User: The site on this target, a dodecin domain-containing protein from Sinomicrobium weinanense, features a tryptophan on a helix beside a strand. How does an 82-residue minibinder meet it?

Target sequence: MSVLKVVEILGNSEESWEDAVQRVVNEVAKTVRNIRSVYIQDMQATIEDNRIAEYRVNAKVCFEVFEE

Starting binder: SGEIRSLLRRIARAARRLDFDRIVELLQEIIDVAENDPDIEELTATVEEEGEDGSSVTVTLDPEKKNGKVSADLTIRMRPPQ

The predicted pose of the binder on its target:
């Protein structure tokens, strides 16, 4: 039997929201094996001097844990 | 401005389609409009839509002009369907 755990992670990127999410997934994958999904709660962008300076995501990463 | 309102309606349509790349394109157009409009000093806008997957999508932006340059925060918040 398995249950799902969720962690909330803030990611950032100078390139894109997709890259920010991938960086979150990569970081979680360092300690968790069974990532099942990522839910994007917030996508943010900051603009400075007419340019997008940073992309940020608030992501909920869902992974499977097994209990006996 | 009518230009800004038109861009916000297009953001609403992009939000319904969950087309976030399009929202970024439209944000860049809003930045350009704000930069070139001397009557815009600051603005806060919120767009609320139901996405194609049933999620609730809220887009908020607050462009502000300082020394002729635009700064802003764009937030796209998603809530899953029940």
């Amino acid at each position: 039997m398995s249950v799902l755990k969720v962690v909330e992670i803030l990611g950032n990127s100078e390139e894109s929201w997709e890259d920010a999410v991938q960086r979150v997934v990569n970081e979680v994958a360092k300690t968790v094996r069974n990532i099942r999904s990522v839910y994007i709660q917030d996508m943010q962008a900051t603009i400075e001097d007419n340019r997008i300076a940073e992309y940020r995501v608030n992501a909920k990463v869902c992974f499977e844990v097994f209990e006996e | 401005s009518g230009e800004i309102r038109s861009l916000l309606r297009r953001i609403a349509r992009a939000a319904r389609r969950l087309d976030f790349d399009r929202i970024v394109e439209l944000l860049q157009e809003i930045i350009d409009v704000a930069e070139n409009d001397p009557d815009i000093e600051e603005l806060t806008a919120t767009v609320e839509e139901e996405g194609e997957d049933g999620s609730s999508v809220t887009v908020t932006l607050d462009p502000e002009k300082k020394n002729g340059k635009v700064s802003a925060d764009l937030t796209i918040r998603m809530r899953p369907p029940q």

Advisor: The structures and outcomes described here are a structural model's predictions, plausible but never checked by measurement. The binder's third strand pairs backbone to backbone with the target from Q41 to N50, while its second helix lies across target W17, M43, I47 and N50. Each trial edits the binder and is compared with the parent sequence, the best design up to that point.

User: What happens with I31M and L74V?

Advisor: Binder I31, on the second helix, rests against target I47 and N50. Binder L74, on the third strand, touches target W17 and A45 and pairs with the A45 backbone. The variant comes out far behind in the prediction and is dropped. It has no reliable bound position. Both edits keep a hydrophobic side chain, so shape may matter, but neither can be blamed alone.

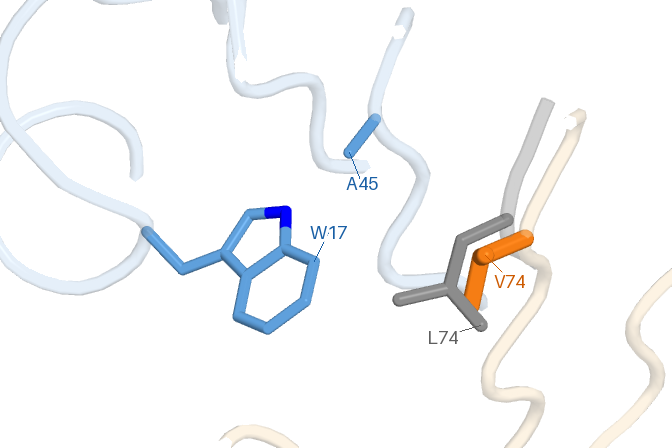
L74V is shown near target W17 and A45, with the old side chain gray, the new one orange and the target's residues blue. Throughout, dashed lines are the polar contacts of just the one model drawn; the text goes by what most predictions agree on, which may be fewer bonds.

User: And I31L by itself?

Advisor: This swaps the isoleucine against target I47 and N50 for its isomer. The result is expected to be a much weaker binder, and the model cannot place it with confidence. Leucine branches one carbon farther from the backbone, which suggests that this spot needs a particular shape as well as hydrophobicity.

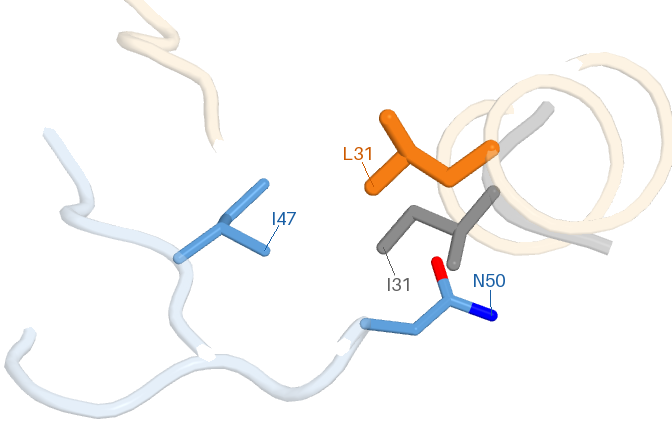
I31L is shown beside target I47 and N50.

User: What about I31K with L74F?

Advisor: The original residues again meet target I47 and N50 from the helix, and target W17 and A45 from the strand. This pair comes out behind in the prediction, with no dependable docking. Lysine brings charge to a largely nonpolar contact and phenylalanine adds bulk, so either could be responsible.

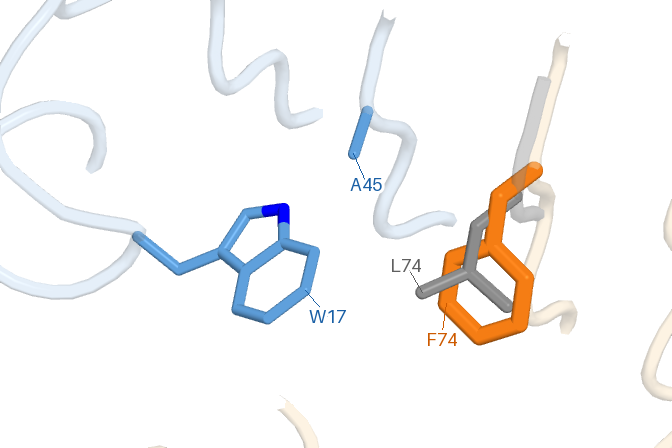
L74F appears with target W17 and A45.

User: How does L74H fare?

Advisor: Here only the leucine touching target W17 and A45 changes. The prediction puts it far behind the parent sequence and leaves its placement uncertain. A flat, polar histidine ring probably suits these nonpolar neighbours less well than leucine does.

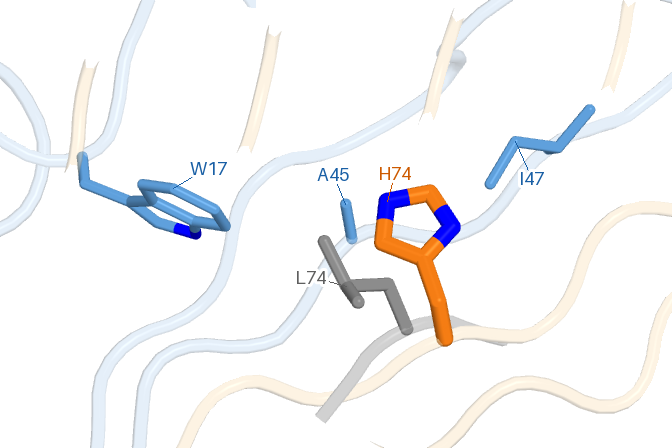
L74H is laid onto the parent's pose, near target W17, A45 and I47.

User: What do P81E and Q82D do?

Advisor: Both positions lie in the binder's terminal loop, without lasting contact with the target. A much weaker binder is expected, and no clear bound arrangement emerges. The edits add negative charge and remove a rigid proline, but the contacts do not explain the loss.

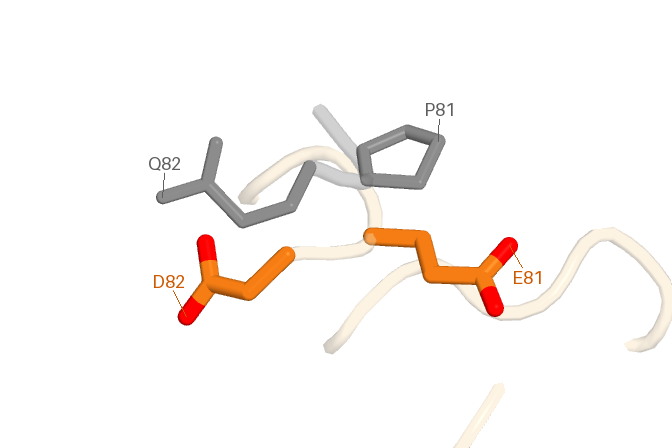
P81E and Q82D are shown with no target residue close enough to draw.

User: And L27W?

Advisor: Binder L27, on the second helix, leans on target I47. With tryptophan there, the design comes out behind in the prediction, so the starting design remains the parent sequence. Its contacts cannot be read reliably, though the large indole may be hard to fit between the helix and the target strand.

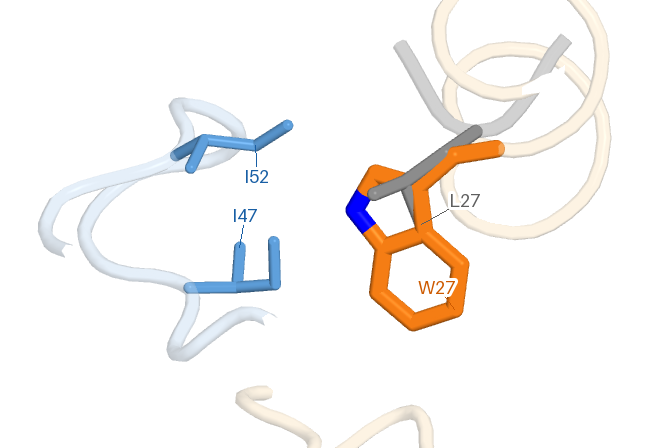
L27W is drawn with target I47 and I52.

User: What about E35A together with D73E?

Advisor: Binder E35, on the second helix, hydrogen-bonds to target N50, while D73, on the binder's third strand, only grazes target A45 and T46. This variant is expected to be a stronger binder, and both edits enter the parent sequence. Binder A35 hardly reaches target N50, E73 hydrogen-bonds to target Q44, and binder Q28 gains a hydrogen bond to the target N50 backbone. The benefit could come from the longer reach at 73 or the loss of a charged group at 35; this trial cannot separate them.

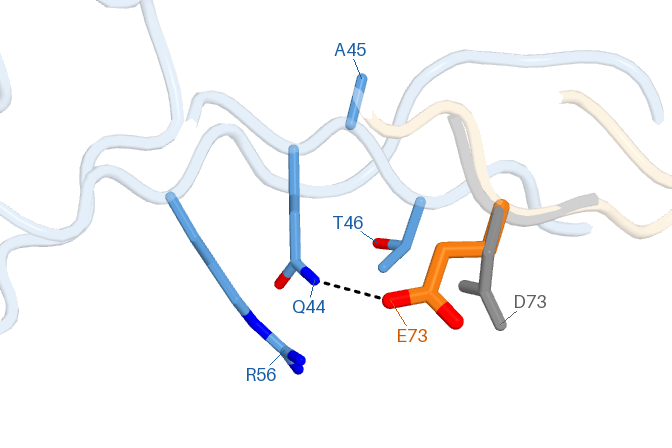
D73E is shown among target Q44, A45, T46 and R56.

User: How do V24I and A35L compare with that?

Advisor: On the binder's second helix, V24 sits against target W17 and A35 just brushes target N50. The prediction comes out about level, and neither edit is kept. Binder I24 reaches target I52 as well as W17, and L35 settles against target N50. Binder T75 gains a hydrogen bond to target Q44, while binder Q28 loses its own. Added contact does not necessarily bring a predicted gain.

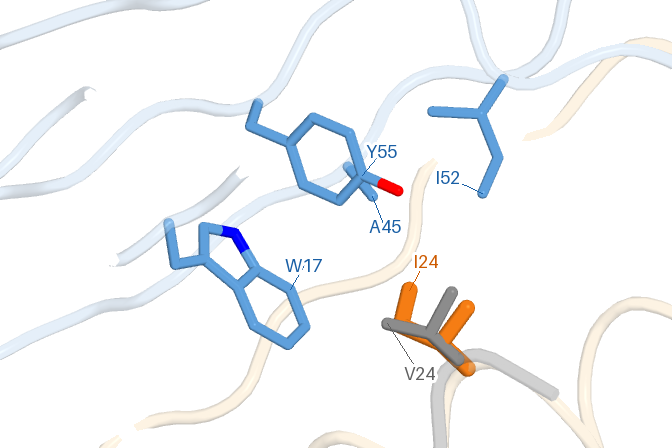
V24I appears with target W17, A45, I52 and Y55.

User: What does M78T do?

Advisor: Binder M78, on the third strand, uses its backbone to hydrogen-bond with target Y39 and Q41. The threonine version is expected to be a weaker binder. It keeps those bonds and adds one to the target I40 backbone, while the bond from binder Q28 to target N50 disappears. Methionine's long, flexible side chain may fit better here, but the contacts give no clear explanation.

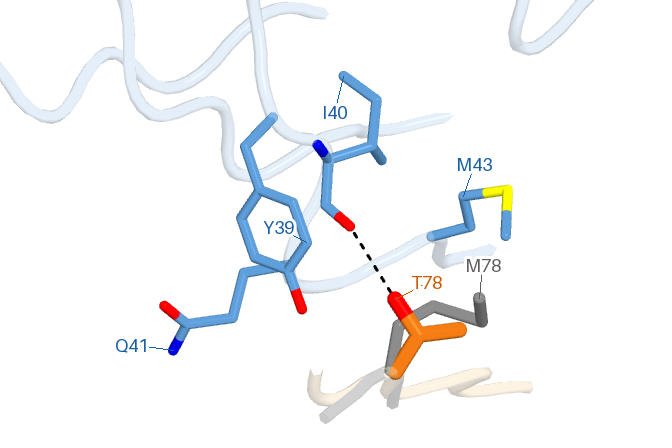
M78T is shown near target Y39, I40, Q41 and M43.

User: And I31D?

Advisor: Aspartate replaces the isoleucine resting on target I47 and N50, and the design comes out behind in the prediction. Binder D31 only skims target N50. The helix contacts rearrange: binder V24 leaves target W17, L27 leaves target I47 and Q28 loses its bond, while binder F20 and I23 pick up target E18 and W17, respectively. A short, charged side chain probably cannot stand in for isoleucine against target I47.

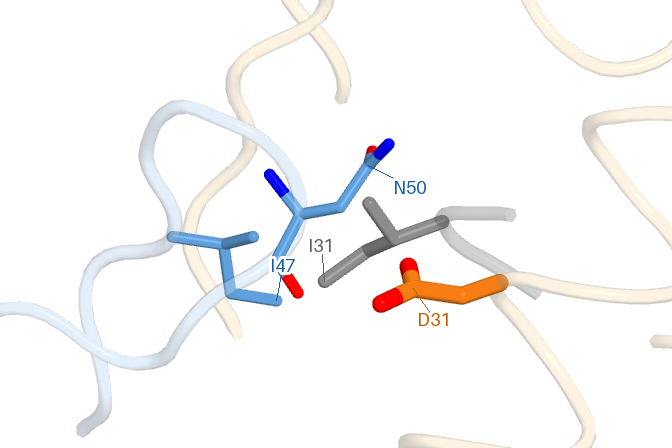
I31D is drawn beside target I47 and N50.

User: What about the opposite charge, I31K, alone?

Advisor: The same isoleucine, touching target I47 and N50, now becomes lysine. A much weaker binder is expected, with no trustworthy bound position. Since both charges and even leucine fare poorly, isoleucine's compact, branched, nonpolar shape seems to be what this patch favors.

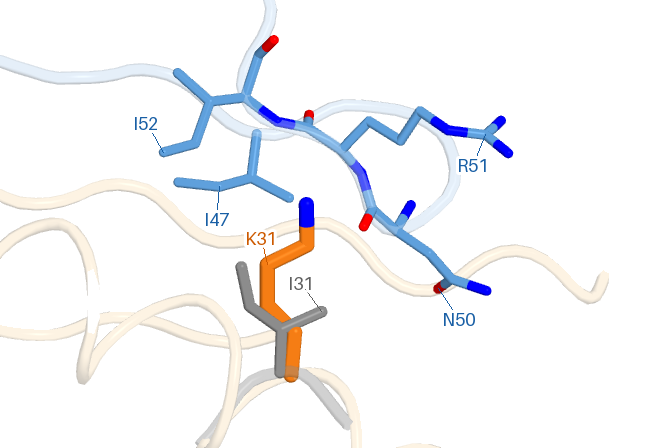
I31K is laid onto the parent's pose, beside target I47, N50, R51 and I52.

User: How do S71M and I76H turn out?

Advisor: Both are on the binder's third strand. S71 lightly touches target I47, while I76 lies against target W17 and M43 and pairs with the M43 backbone. The pair comes out far behind in the prediction, and its docking is unresolved. A polar histidine in that hydrophobic cluster is a plausible cause, though the bulkier methionine may contribute.

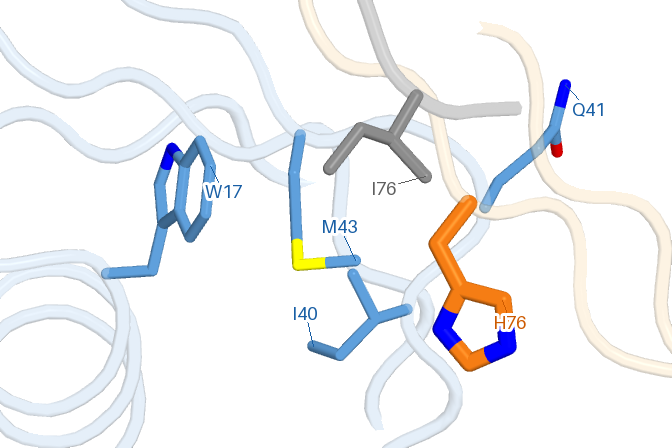
I76H is laid onto the parent's pose, near target W17, I40, Q41 and M43.

User: What happens with L27F and T75S?

Advisor: Binder L27 contacts target I47 from the helix, and binder T75 contacts target Q44 from the strand. Together the edits are expected to give a weaker binder. The new F27 spreads across target A45, I47 and I52, whereas S75 scarcely meets target M43 and Q44. Binder L74 loses its side-chain contacts and Q28 its hydrogen bond, while binder F20 and I23 gain contacts. The larger ring may shift the helix, or serine may support the strand less well than threonine.

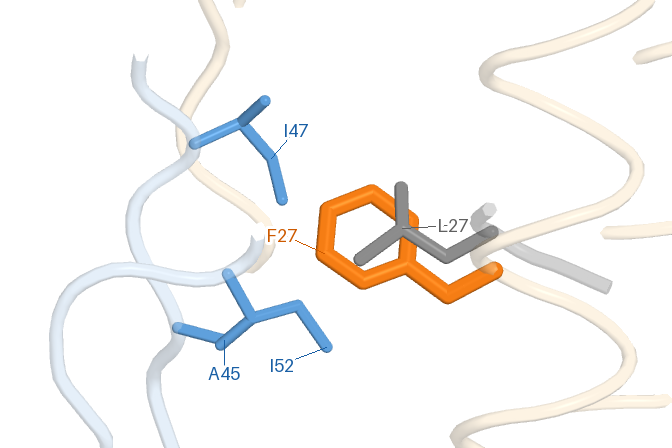
L27F is shown against target A45, I47 and I52.

User: And F20V with I76F?

Advisor: Binder F20, on the helix, and I76, on the strand, both press against target W17 and M43. This variant lands far behind in the prediction, without a convincing bound arrangement. Moving the aromatic ring from helix to strand may leave a gap on one side and crowd the other, but the two effects are not separated.

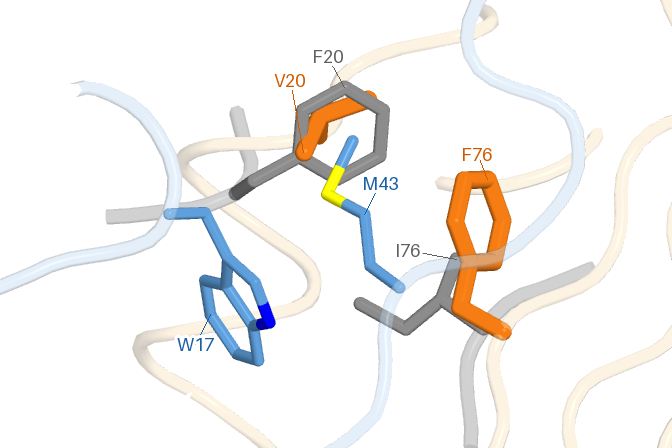
I76F and F20V appear with target W17 and M43.

User: What does K66R do?

Advisor: Binder K66 is on the second strand and has no persistent contact with the target. The arginine variant is expected to be a much stronger binder and becomes the parent sequence. R66 makes no steady contact either. Elsewhere, binder F20 gains target E18, I23 gains target W17 and K69 gains target N50, while binder Q28 loses its hydrogen bond and L74 its packing against target W17 and A45. Several of these shifts also occur in weaker predictions, so they do not explain the gain. An indirect effect on the binder's fold is possible.

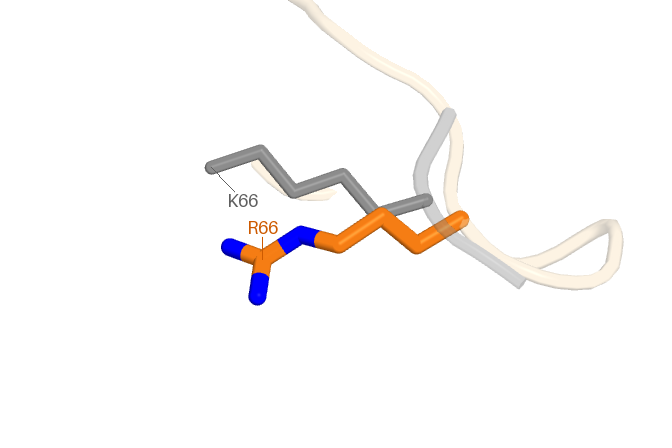
K66R is shown with no target residue near enough to draw.

User: How about Q28L and R77K?

Advisor: Binder Q28, on the helix, grazes target I52, and binder R77, on the third strand, forms a salt bridge with target D42. The design comes out far behind in the prediction and cannot be placed reliably. Lysine keeps the charge but lacks arginine's reach and broad hydrogen-bonding group, which may matter at target D42. The new leucine could also be responsible.

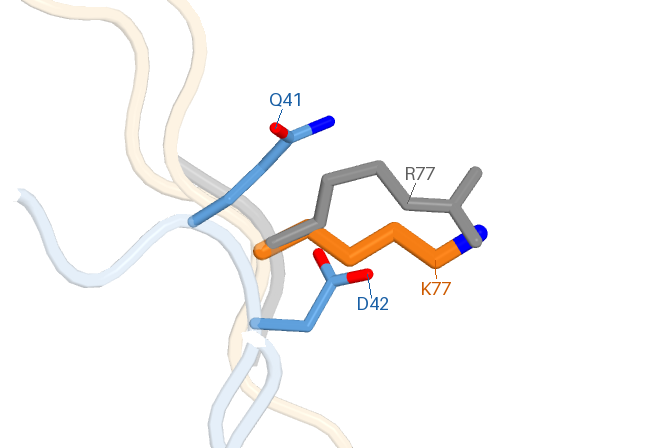
R77K is drawn with target Q41 and D42.

User: What comes of K69T and P80I?

Advisor: Binder K69, on the third strand, lies against target D49 and N50, while P80, in the binder's tail, just brushes target Y39. Predicted binding is about unchanged, so the parent sequence stays. Binder T69 keeps those contacts and adds a hydrogen bond to target D49, and I80 rests on target Y39. These ends of the interface appear tolerant, unless the edits offset each other.

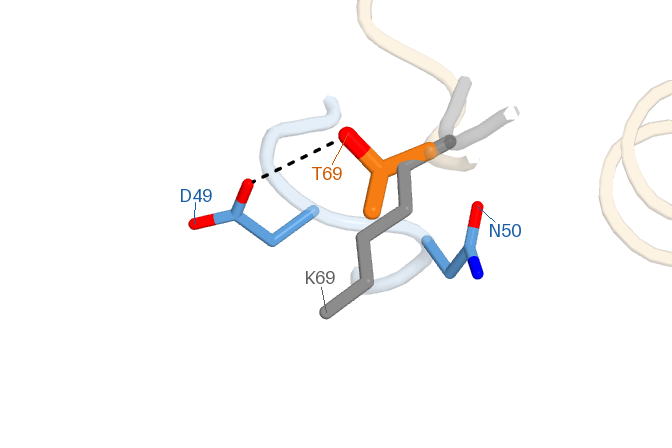
K69T is shown beside target D49 and N50.

User: And E73D?

Advisor: This restores the starting residue on the third strand, where binder E73 now only skims target Q44 and A45. It comes out neither ahead nor behind in the prediction and is not kept. Binder D73 lightly touches target A45 and T46. Either acid seems to serve, hinting that E35A drives the earlier gain, although the parent sequence now also carries R66.

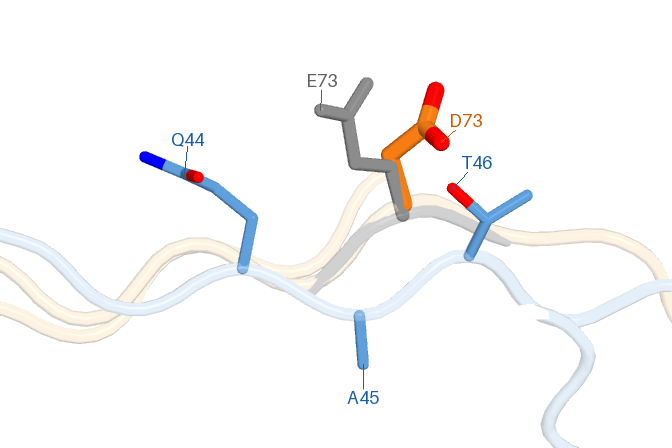
E73D appears with target Q44, A45 and T46.

User: Which design is best overall?

Advisor: The one carrying E35A, K66R and D73E. It is expected to be a much stronger binder than the start, and its interface is modelled with confidence.

Final binder: SGEIRSLLRRIARAARRLDFDRIVELLQEIIDVAANDPDIEELTATVEEEGEDGSSVTVTLDPEKRNGKVSAELTIRMRPPQ

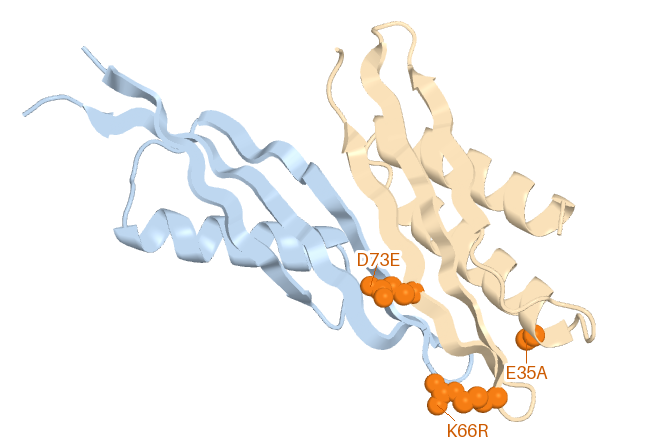
The whole final complex is shown with the target pale blue, the binder pale orange and the side chains changed by E35A, K66R and D73E as orange spheres.

User: What does this target want from a binder?

Advisor: The predictions favor a strand that pairs with the target's backbone through binder V70, A72, L74, I76 and M78, backed by a closely fitted hydrophobic helix. Binder F20, I23 and V24 cover target W17, binder F20 and I76 meet target M43, and binder L27 and I31 cover target I47. Single edits support isoleucine at binder position 31, leucine at 27 and 74, and methionine at 78. Paired edits suggest keeping the binder's aromatic F20, its branched T75 and I76, and its R77 opposite target D42.

Outside that core, the predictions favor arginine at binder position 66 and probably an uncharged residue at 35, and accept either acid at 73. They disfavor charge or altered branching at 31, large rings at 27, histidine among the strand's hydrophobic residues, and an acidic tail. Preserving the fit of the nonpolar patch appears to count for more than adding hydrogen bonds around it.